# Designing a nanobody against a RelE/StbE family toxin

Target, a bacterial type II toxin-antitoxin system mRNA interferase toxin of the RelE/StbE family: MREVIITSSFKKDYKRLKRSARYNMDELQKVVEQLSISILPLAQKYRDHSLTGNLNYCRECHIRPDWLFIYRLDENDLVLVRTGSHSDLSNLQNG

Starting nanobody, numbered sequentially along the chain: QVQLQESGGGLVQPGGSLRLSCAASGTSFFSLAVGWYRQAPGKERELVASIFPRGLTSYAESVEGRFTISRDNVKNTLYLQMNSLKPEDTAMYYCRDVVGDSWGQGTQVTVSS

Modelled complex:
């Protein structure tokens, strides 16, 4: 089992998306659960892939086509880095 | 003010059991997951057990098979049943929504012969 570690940026992203009511947060929770117990690879629909540049060692998946989730898998940890639309995350290198 | 109220800690002999409780004042537990953390003196807090909104539980290897996390949705209360306690389980125990902003005062668990 991986420990779930949440960054300050992810907390802000999460709260913003939850308040908007446009996002079914259960869908994100499902992916986090799968990753925390090492159910890999994620299903093809999530289009999970590695990132490069300033997000080195991070992965990105698509909860929905315009709903991104950026995370990192360490030896024993799942680090939640960012989540949001392409617009929300536009200053990051996306896959 | 949002506060988490941990209780149920105490002094217990090795092999003993304790049940910790956590009630949230003015907050909901529901986000990604809720969990129990512990911090021994001089160490960082570590996640011990978590429970997800759909009921999936997860445990640190050091406590798996000995600890059981559960939740009472009506009372909005989180529990940690700790069996077969060992001296290395001695720590301050905290409950927390994993996306929450605050820690409670915690409840001390001391396992000593």
């Amino acid at each position: 089992m991986r420990e779930v570690i949440i960054t300050s940026s992810f907390k802000k992203d999460y709260k913003r998306l939850k308040r908007s009511a446009r996002y079914n947060m259960d869908e994100l929770q499902k992916v986090v659960e799968q990753l925390s117990i090492s159910i890999l690879p994620l299903a093809q629909k999530y289009r999970d892939h590695s990132l490069t540049g300033n997000l080195n060692y991070c992965r990105e998946c698509h909860i929905r086509p315009d709903w991104l989730f950026i995370y990192r898998l360490d030896e024993n940890d799942l680090v939640l880095v960012r989540t949001g639309s392409h617009s929300d995350l536009s200053n990051l290198q996306n896959g | 003010q949002v506060q988490l109220q941990e209780s149920g800690g105490g002094l217990v002999q090795p092999g003993g059991s304790l049940r910790l409780s956590c009630a949230a004042s003015g907050t909901s537990f529901f986000s990604l997951a809720v969990g129990w953390y512990r911090q021994a003196p001089g160490k960082e807090r570590e996640l011990v057990a978590s429970i997800f909104p759909r009921g999936l539980t997860s445990y640190a290897e050091s406590v798996e098979g000995r600890f059981t996390i559960s939740r009472d949705n009506v009372k909005n209360t989180l529990y940690l049943q700790m069996n077969s306690l060992k001296p290395e389980d001695t720590a301050m125990y905290y409950c927390r929504d994993v996306v929450g902003d605050s820690w409670g005062q915690g409840t001390q668990v001391t396992v000593s012969s």

All structures and outcomes here are computed predictions, untested by experiment.

## The three binding loops

The starting nanobody, the first incumbent, has no reliable placement on the target, so its CDR1 residue Phe30 has no assignable contacts. True or false: Phe30Pro strengthens predicted binding.

Prediction: False; modelled binding gets weaker, and the edit is dropped. The variant also lacks a reliable placement, so contacts cannot explain the loss.

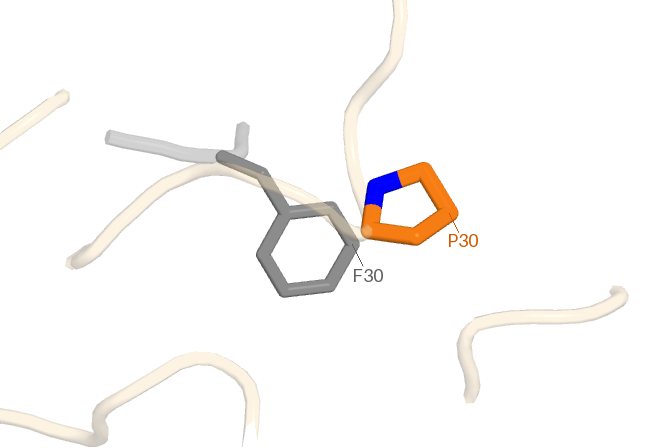
Phe30Pro, with the old binder laid onto the new pose, shows the old side chain in gray and the new in orange; target residues, elsewhere blue, are too distant to draw. The close-ups each come from a single predicted structure, whose polar contacts are dashed; the text follows the consensus of the predictions, so the two can differ.

The binder's Arg54, in CDR2, likewise has no established partner. Does Arg54Ser make for a better or a worse predicted binder?

Prediction: Neither; it stays comparable, and Arg54 is kept. With the docking still uncertain, this says little about the position.

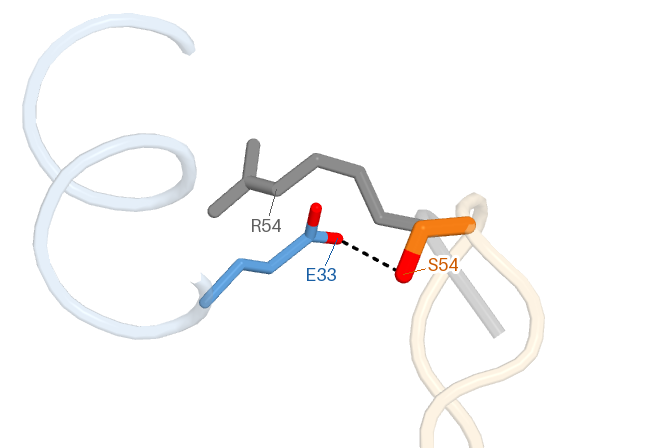
Arg54Ser is shown near target Glu33, with the old binder laid onto the new pose.

Neither Ser58 in the binder's CDR2 nor Gly100 in its CDR3 has defined contacts. What does Ser58Gly/Gly100Ser do to the modelled interaction?

Prediction: It greatly tightens the computed interaction, and this variant becomes the incumbent. The binder now docks convincingly, with Gly58 grazing target Met1 and Ile37, and Ser100 grazing target Lys11. Such light contacts hardly explain the gain. Closer approach at position 58 or a reshaped CDR3 could contribute, but neither edit is isolated.

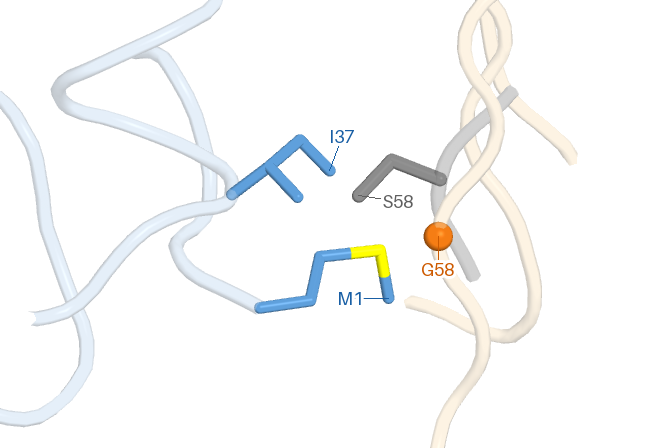
Ser58Gly is shown beside target Met1 and Ile37.

In CDR1, the binder's Ser31 rests against target Tyr14 and makes a backbone hydrogen bond to target Gln29. Does Ser31Arg improve predicted binding?

Prediction: No, it makes modelled binding much worse, and Ser31 stays. The docking becomes uncertain again. Target Lys18 lies nearby, so repulsion between positive side chains is a plausible cause.

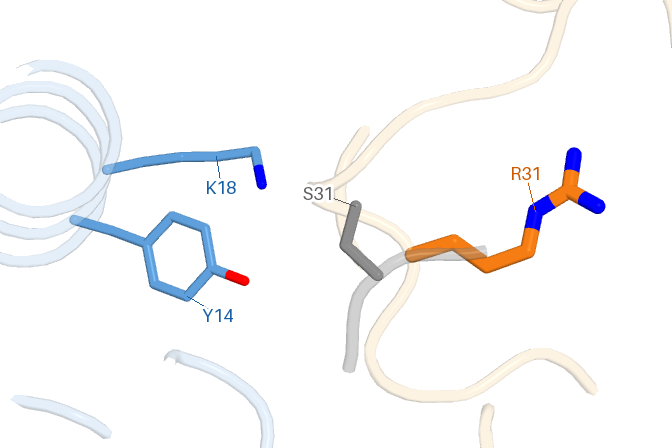
Ser31Arg is shown with target Tyr14 and Lys18.

## CDR3 and its surroundings

The binder's Val99, in CDR3, lies against target Tyr14. True or false: Val99Phe strengthens predicted binding.

Prediction: True, computed binding improves, and Phe99 is carried forward. Its ring keeps the contact with target Tyr14 and also reaches Ile6, Lys11 and Lys15. It probably fills space that valine leaves open, since even lysines offer a nonpolar surface along their carbon chains.

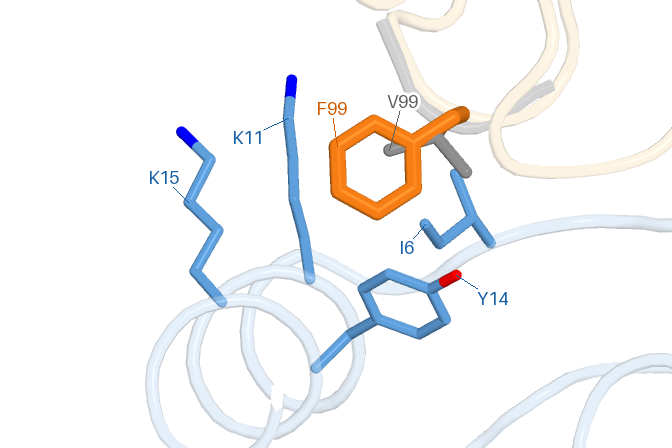
Val99Phe is shown among target Ile6, Lys11, Tyr14 and Lys15.

Also in CDR3, Arg96 forms a salt bridge with target Glu3, and Val98 sits against target Val4. Is the binder expected to be better or worse with Arg96Ser/Val98Met?

Prediction: A much worse binder in the model, so the incumbent stands. No dependable pose remains. Losing the salt bridge while replacing a compact side chain with a long, flexible one may unsettle this stretch, though the two effects cannot be separated.

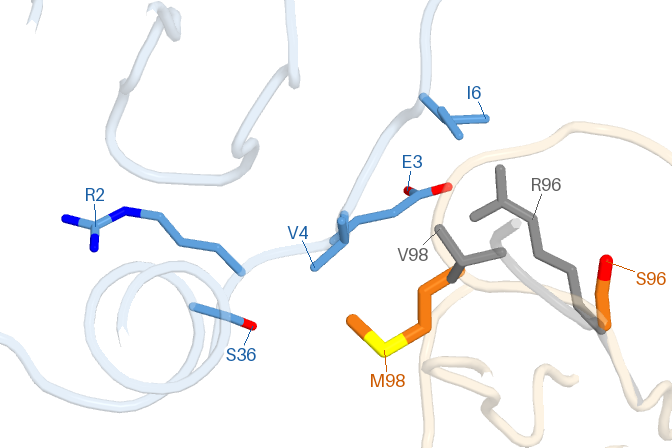
Arg96Ser/Val98Met is laid onto the earlier design's pose, beside target Arg2, Glu3, Val4, Ile6 and Ser36.

Further along CDR3, Asp101 just brushes target Ile6. What does Asp101Asn do to the predicted interaction?

Prediction: Nothing notable; the modelled interaction holds, and Asp101 is retained. Asn101 makes no lasting contact with the target, suggesting that the negative charge here contributes little.

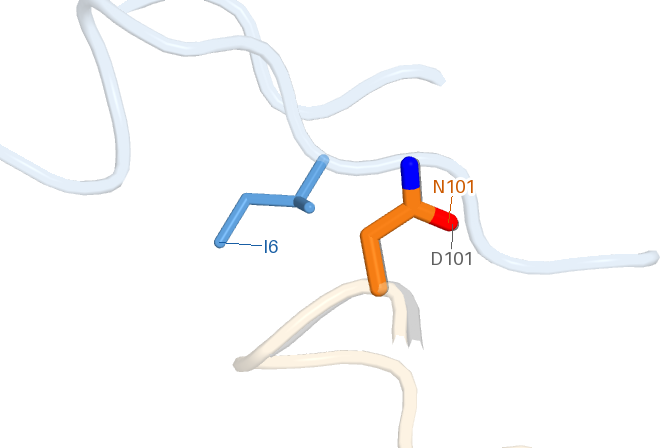
Asp101Asn is shown near target Ile6.

The binder's Ala33 and Val34, in CDR1, have no persistent target contacts, while its Val98 leans on target Val4. Does Ala33Gly/Val34Ala/Val98Tyr improve predicted binding?

Prediction: Yes, and all three edits enter the incumbent. Tyr98 still meets target Val4, and Gly33 and Ala34 still have no regular partners, so the contacts leave the gain unexplained. The ring might cover Val4 better, or the smaller residues might let CDR1 settle differently.

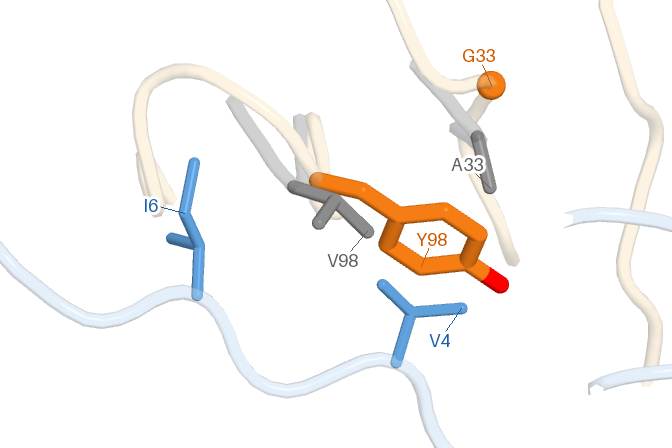
Val98Tyr and Ala33Gly are shown with target Val4 and Ile6.

The binder's Leu56, in CDR2, lies against target Glu33 and Ile37. In CDR3, Tyr98 covers target Val4 and Ser100 skims target Lys11. True or false: Leu56Lys/Tyr98Glu/Ser100Leu strengthens predicted binding.

Prediction: False; computed binding gets far weaker, and the variant is discarded. It no longer docks reliably. Placing charges against the target's nonpolar Ile37 and Val4 is a likely cost, and leucine may crowd position 100, but no single edit can be blamed.

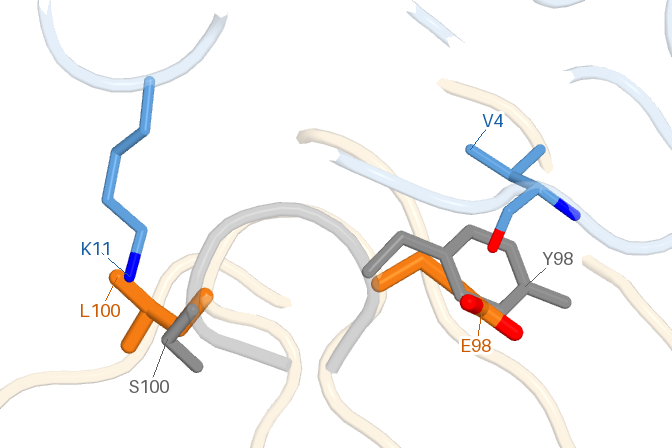
Tyr98Glu and Ser100Leu are laid onto the earlier design's pose, beside target Val4 and Lys11.

## CDR2 and the patch around target Tyr14

The binder's Tyr59, in CDR2, makes only glancing contact with target Met1. Would you expect Tyr59Thr to give a better or a worse binder?

Prediction: Neither; modelled binding stays comparable, and Tyr59 remains. Threonine touches Met1 just as lightly, so the ring appears dispensable.

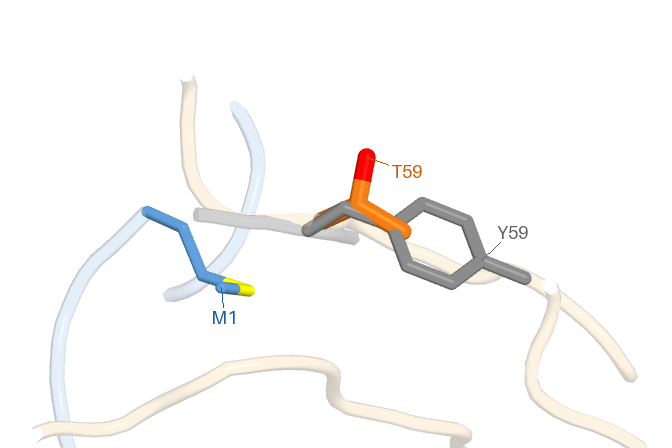
Tyr59Thr is shown beside target Met1.

In CDR1, the binder's Leu32 rests on target Tyr14, while its Phe99 nestles among target Ile6, Lys11, Tyr14 and Lys15. What does Leu32Asp/Phe99Trp do to the modelled interaction?

Prediction: It loosens the computed interaction, and neither edit is kept. Asp32 only grazes target Ile6, Tyr14 and Gln29. Trp99 holds on to target Lys11, Tyr14 and Lys15 and adds a backbone hydrogen bond to Lys11, but loses Ile6. Elsewhere, binder Ser31 loses its bond to target Gln29, and binder Arg54 is no longer close to the like charge of target Lys30. A charge replacing leucine, an oversized ring, or both may shift the loops.

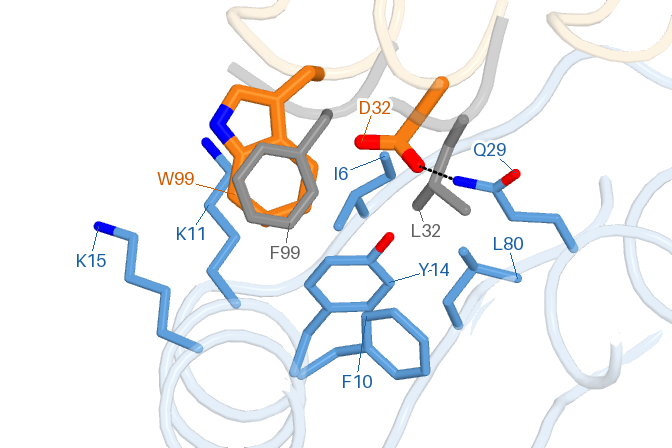
Leu32Asp/Phe99Trp is shown with target Ile6, Phe10, Lys11, Tyr14, Lys15, Gln29 and Leu80.

The incumbent's Ser31 has its backbone bond to target Gln29, and its Phe99 occupies the patch by target Tyr14. Its Arg96 pairs with target Glu3 and hydrogen-bonds to the backbone of target Val4. Does Ser31Asp/Arg96Ala/Phe99Gly improve predicted binding?

Prediction: No, it makes modelled binding worse, and the incumbent stays. Asp31 gains a hydrogen bond to target Tyr14 and a salt bridge with target Lys18, and binder Asp101 settles against target Ile6. However, Ala96 has no stable contact, and Gly99 merely skims target Ile6 and Lys11. The CDR3 losses seem to outweigh the new contacts.

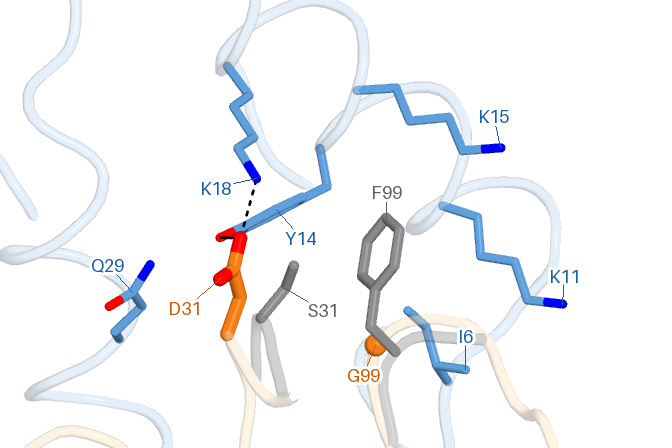
Ser31Asp and Phe99Gly are shown with target Ile6, Lys11, Tyr14, Lys15, Lys18 and Gln29.

The binder's Arg54 lies against target Lys30 and Glu33, close to the former's like charge and salt-bridged to the latter. Its Tyr59 brushes target Met1, and its Phe99 fills the Tyr14 patch. True or false: Arg54Thr/Tyr59His/Phe99Gly strengthens predicted binding.

Prediction: False; computed binding gets much weaker, and the edits are dropped. Thr54 keeps arginine's neighbours, with a hydrogen bond to Glu33 replacing the salt bridge, and His59 still brushes Met1. Gly99 scarcely reaches target Ile6 and Lys11. Losing the ring is a plausible cost, though the other edits may share in the decline.

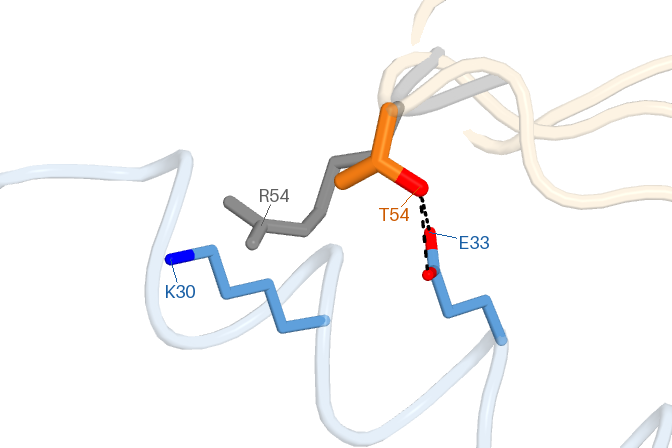
Arg54Thr is shown with target Lys30 and Glu33.

## The target's N-terminal stretch and adjoining helix

The binder's Arg96 engages target Glu3 through a salt bridge and the backbone of target Val4 through a hydrogen bond. Does Arg96Tyr give a better or a worse predicted binder?

Prediction: Neither; it stays comparable, and Arg96 is kept. Tyr96 loses those polar contacts and only lightly touches Val4. The contacts do not explain this tolerance, but it suggests that the salt bridge is not essential.

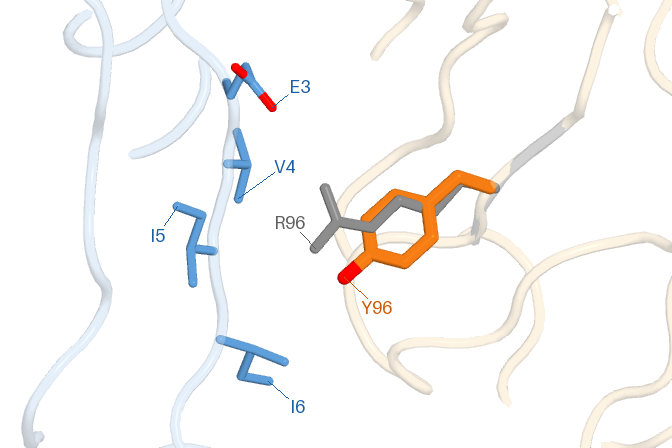
Arg96Tyr is shown beside target Glu3, Val4, Ile5 and Ile6.

The binder's Tyr59 sits just within reach of target Met1. What does Tyr59Asp do to the predicted interaction?

Prediction: Nothing notable; the computed interaction holds, and the incumbent is unchanged. Asp59 has the same faint contact. As with threonine, the position seems too peripheral for its chemistry to matter much.

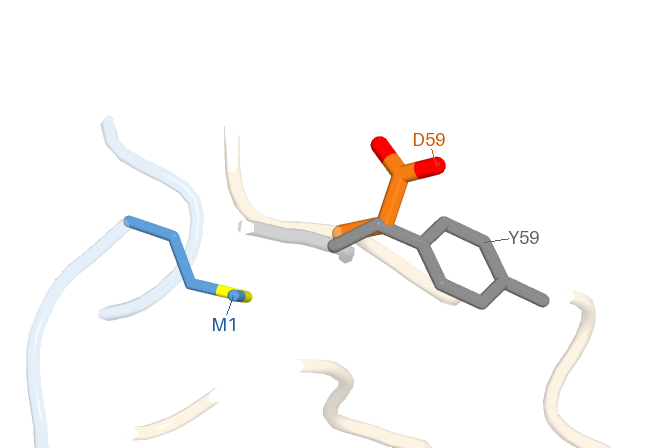
Tyr59Asp is shown beside target Met1.

The binder's Ser31 meets the target through its backbone hydrogen bond to Gln29. Does Ser31Trp improve predicted binding?

Prediction: Yes, and Trp31 joins the incumbent. The backbone bond survives, and the indole ring lies against target Tyr14 and Lys18. A broad, uncharged ring can probably use this surface without the repulsion that arginine would meet.

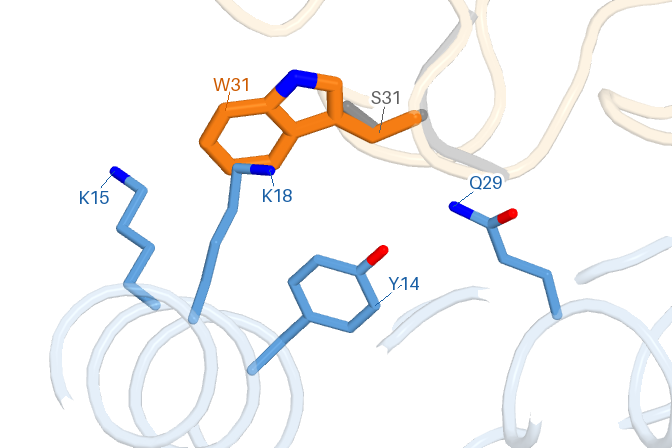
Ser31Trp is shown with target Tyr14, Lys15, Lys18 and Gln29.

With Trp31 in place, the binder's Phe99 still contacts target Ile6, Lys11, Tyr14 and Lys15. True or false: the reversion Phe99Val strengthens predicted binding.

Prediction: False; modelled binding gets far weaker, so Phe99 stays. Val99 reaches only Tyr14. Binder Leu32 picks up target Gln29 and Val32, and binder Asp101 picks up target Ile6, but these contacts apparently cannot replace the ring's packing.

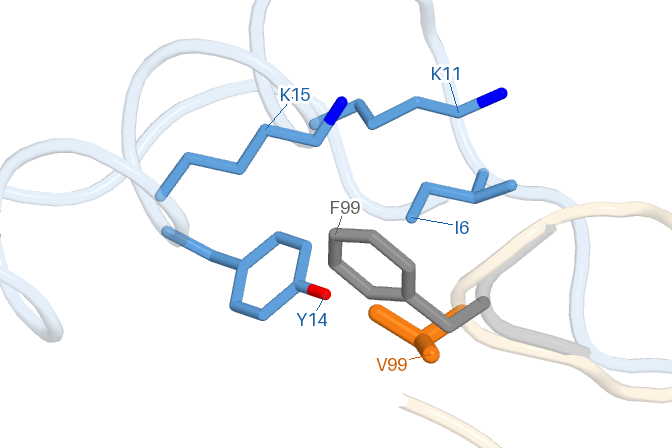
Phe99Val is shown among target Ile6, Lys11, Tyr14 and Lys15.

The binder's Trp31 covers target Tyr14 and Lys18 and bonds to Gln29. Its Gly58 grazes target Met1 and Ile37, and its Ser100 now makes a backbone hydrogen bond to target Lys11. Is Trp31Ser/Gly58Phe/Ser100Arg expected to give a better or a worse binder?

Prediction: A much worse binder in the model, and it is set aside. Its placement on the target becomes unreliable. Undoing the tryptophan gain probably contributes, while Phe58 may obstruct a close approach and Arg100 may repel target Lys11. Their shares are unknown.

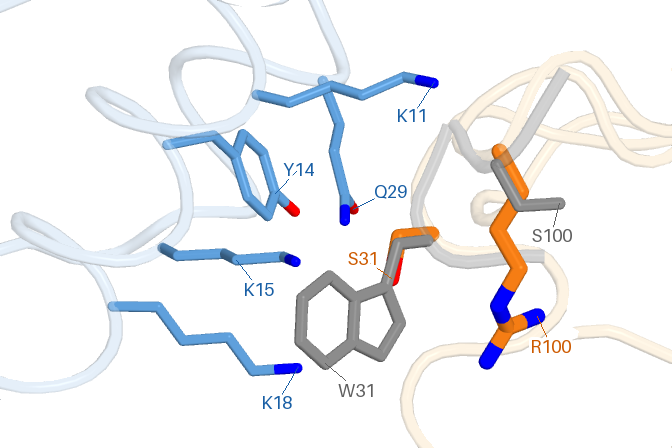
Trp31Ser and Ser100Arg are shown with target Lys11, Tyr14, Lys15, Lys18 and Gln29.

The binder's Arg96 still pairs with target Glu3 and bonds to the backbone of target Val4. What does Arg96Glu do to the modelled interaction?

Prediction: It greatly loosens the computed interaction, and Arg96 remains. Glu96 puts a negative charge next to that of target Glu3. Since tyrosine gives up the salt bridge without evident cost, repulsion is a likelier cause than the missing bridge alone.

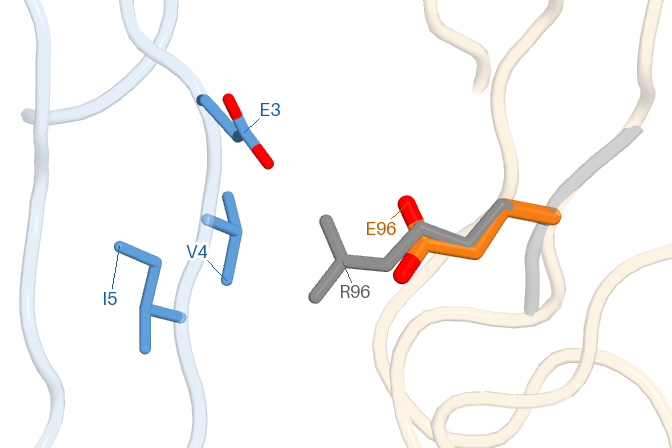
Arg96Glu is shown beside target Glu3, Val4 and Ile5.

## The whole interface

The best design carries Ser31Trp/Ala33Gly/Val34Ala/Ser58Gly/Val98Tyr/Val99Phe/Gly100Ser. It is predicted to bind far better than the starting nanobody, with a confidently modelled interface.

Final sequence: QVQLQESGGGLVQPGGSLRLSCAASGTSFFWLGAGWYRQAPGKERELVASIFPRGLTGYAESVEGRFTISRDNVKNTLYLQMNSLKPEDTAMYYCRDYFSDSWGQGTQVTVSS

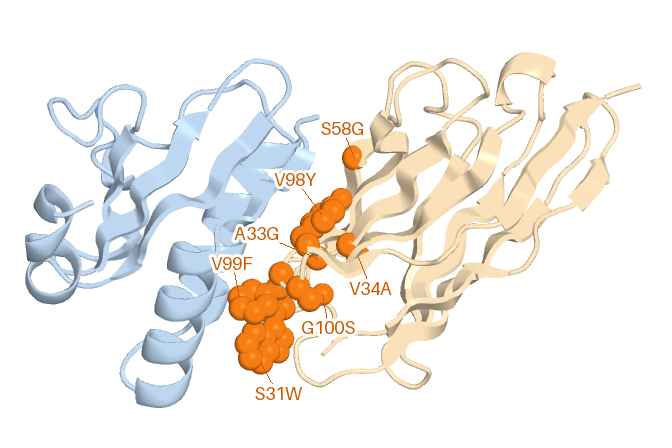
The final complex is shown with the target pale blue, the binder pale orange and the side chains that differ from the start as orange spheres.

The predictions favor aromatic side chains against the target helix bearing Lys11, Tyr14, Lys15 and Lys18. Binder Phe99 and Trp31 have the clearest support, each from single edits, and Leu32 adds nonpolar contact with target Tyr14. Backbone hydrogen bonds link binder Trp31 to target Gln29 and binder Ser100 to target Lys11.

At the target's N-terminus, binder Tyr98 covers Val4, framework residues Tyr37 and Leu47 lie against Glu3, and binder position 96 accepts arginine or tyrosine. The target helix running from Gln29 to Ile37 meets the binder's nonpolar Phe52, Pro53 and Leu56, along with Arg54, which pairs with target Glu33. The binder's small Gly58 and Ser100 are favored as a pair, and Gly33, Ala34 and Tyr98 as a group, while positions 59 and 101 tolerate the single edits tried.

The predictions argue against glutamate at binder position 96, arginine at 31 and a small residue at 99. Less certainly, because those edits come in combinations, they also disfavor charges at 32, 56 and 98 and bulky side chains at 58 and 100.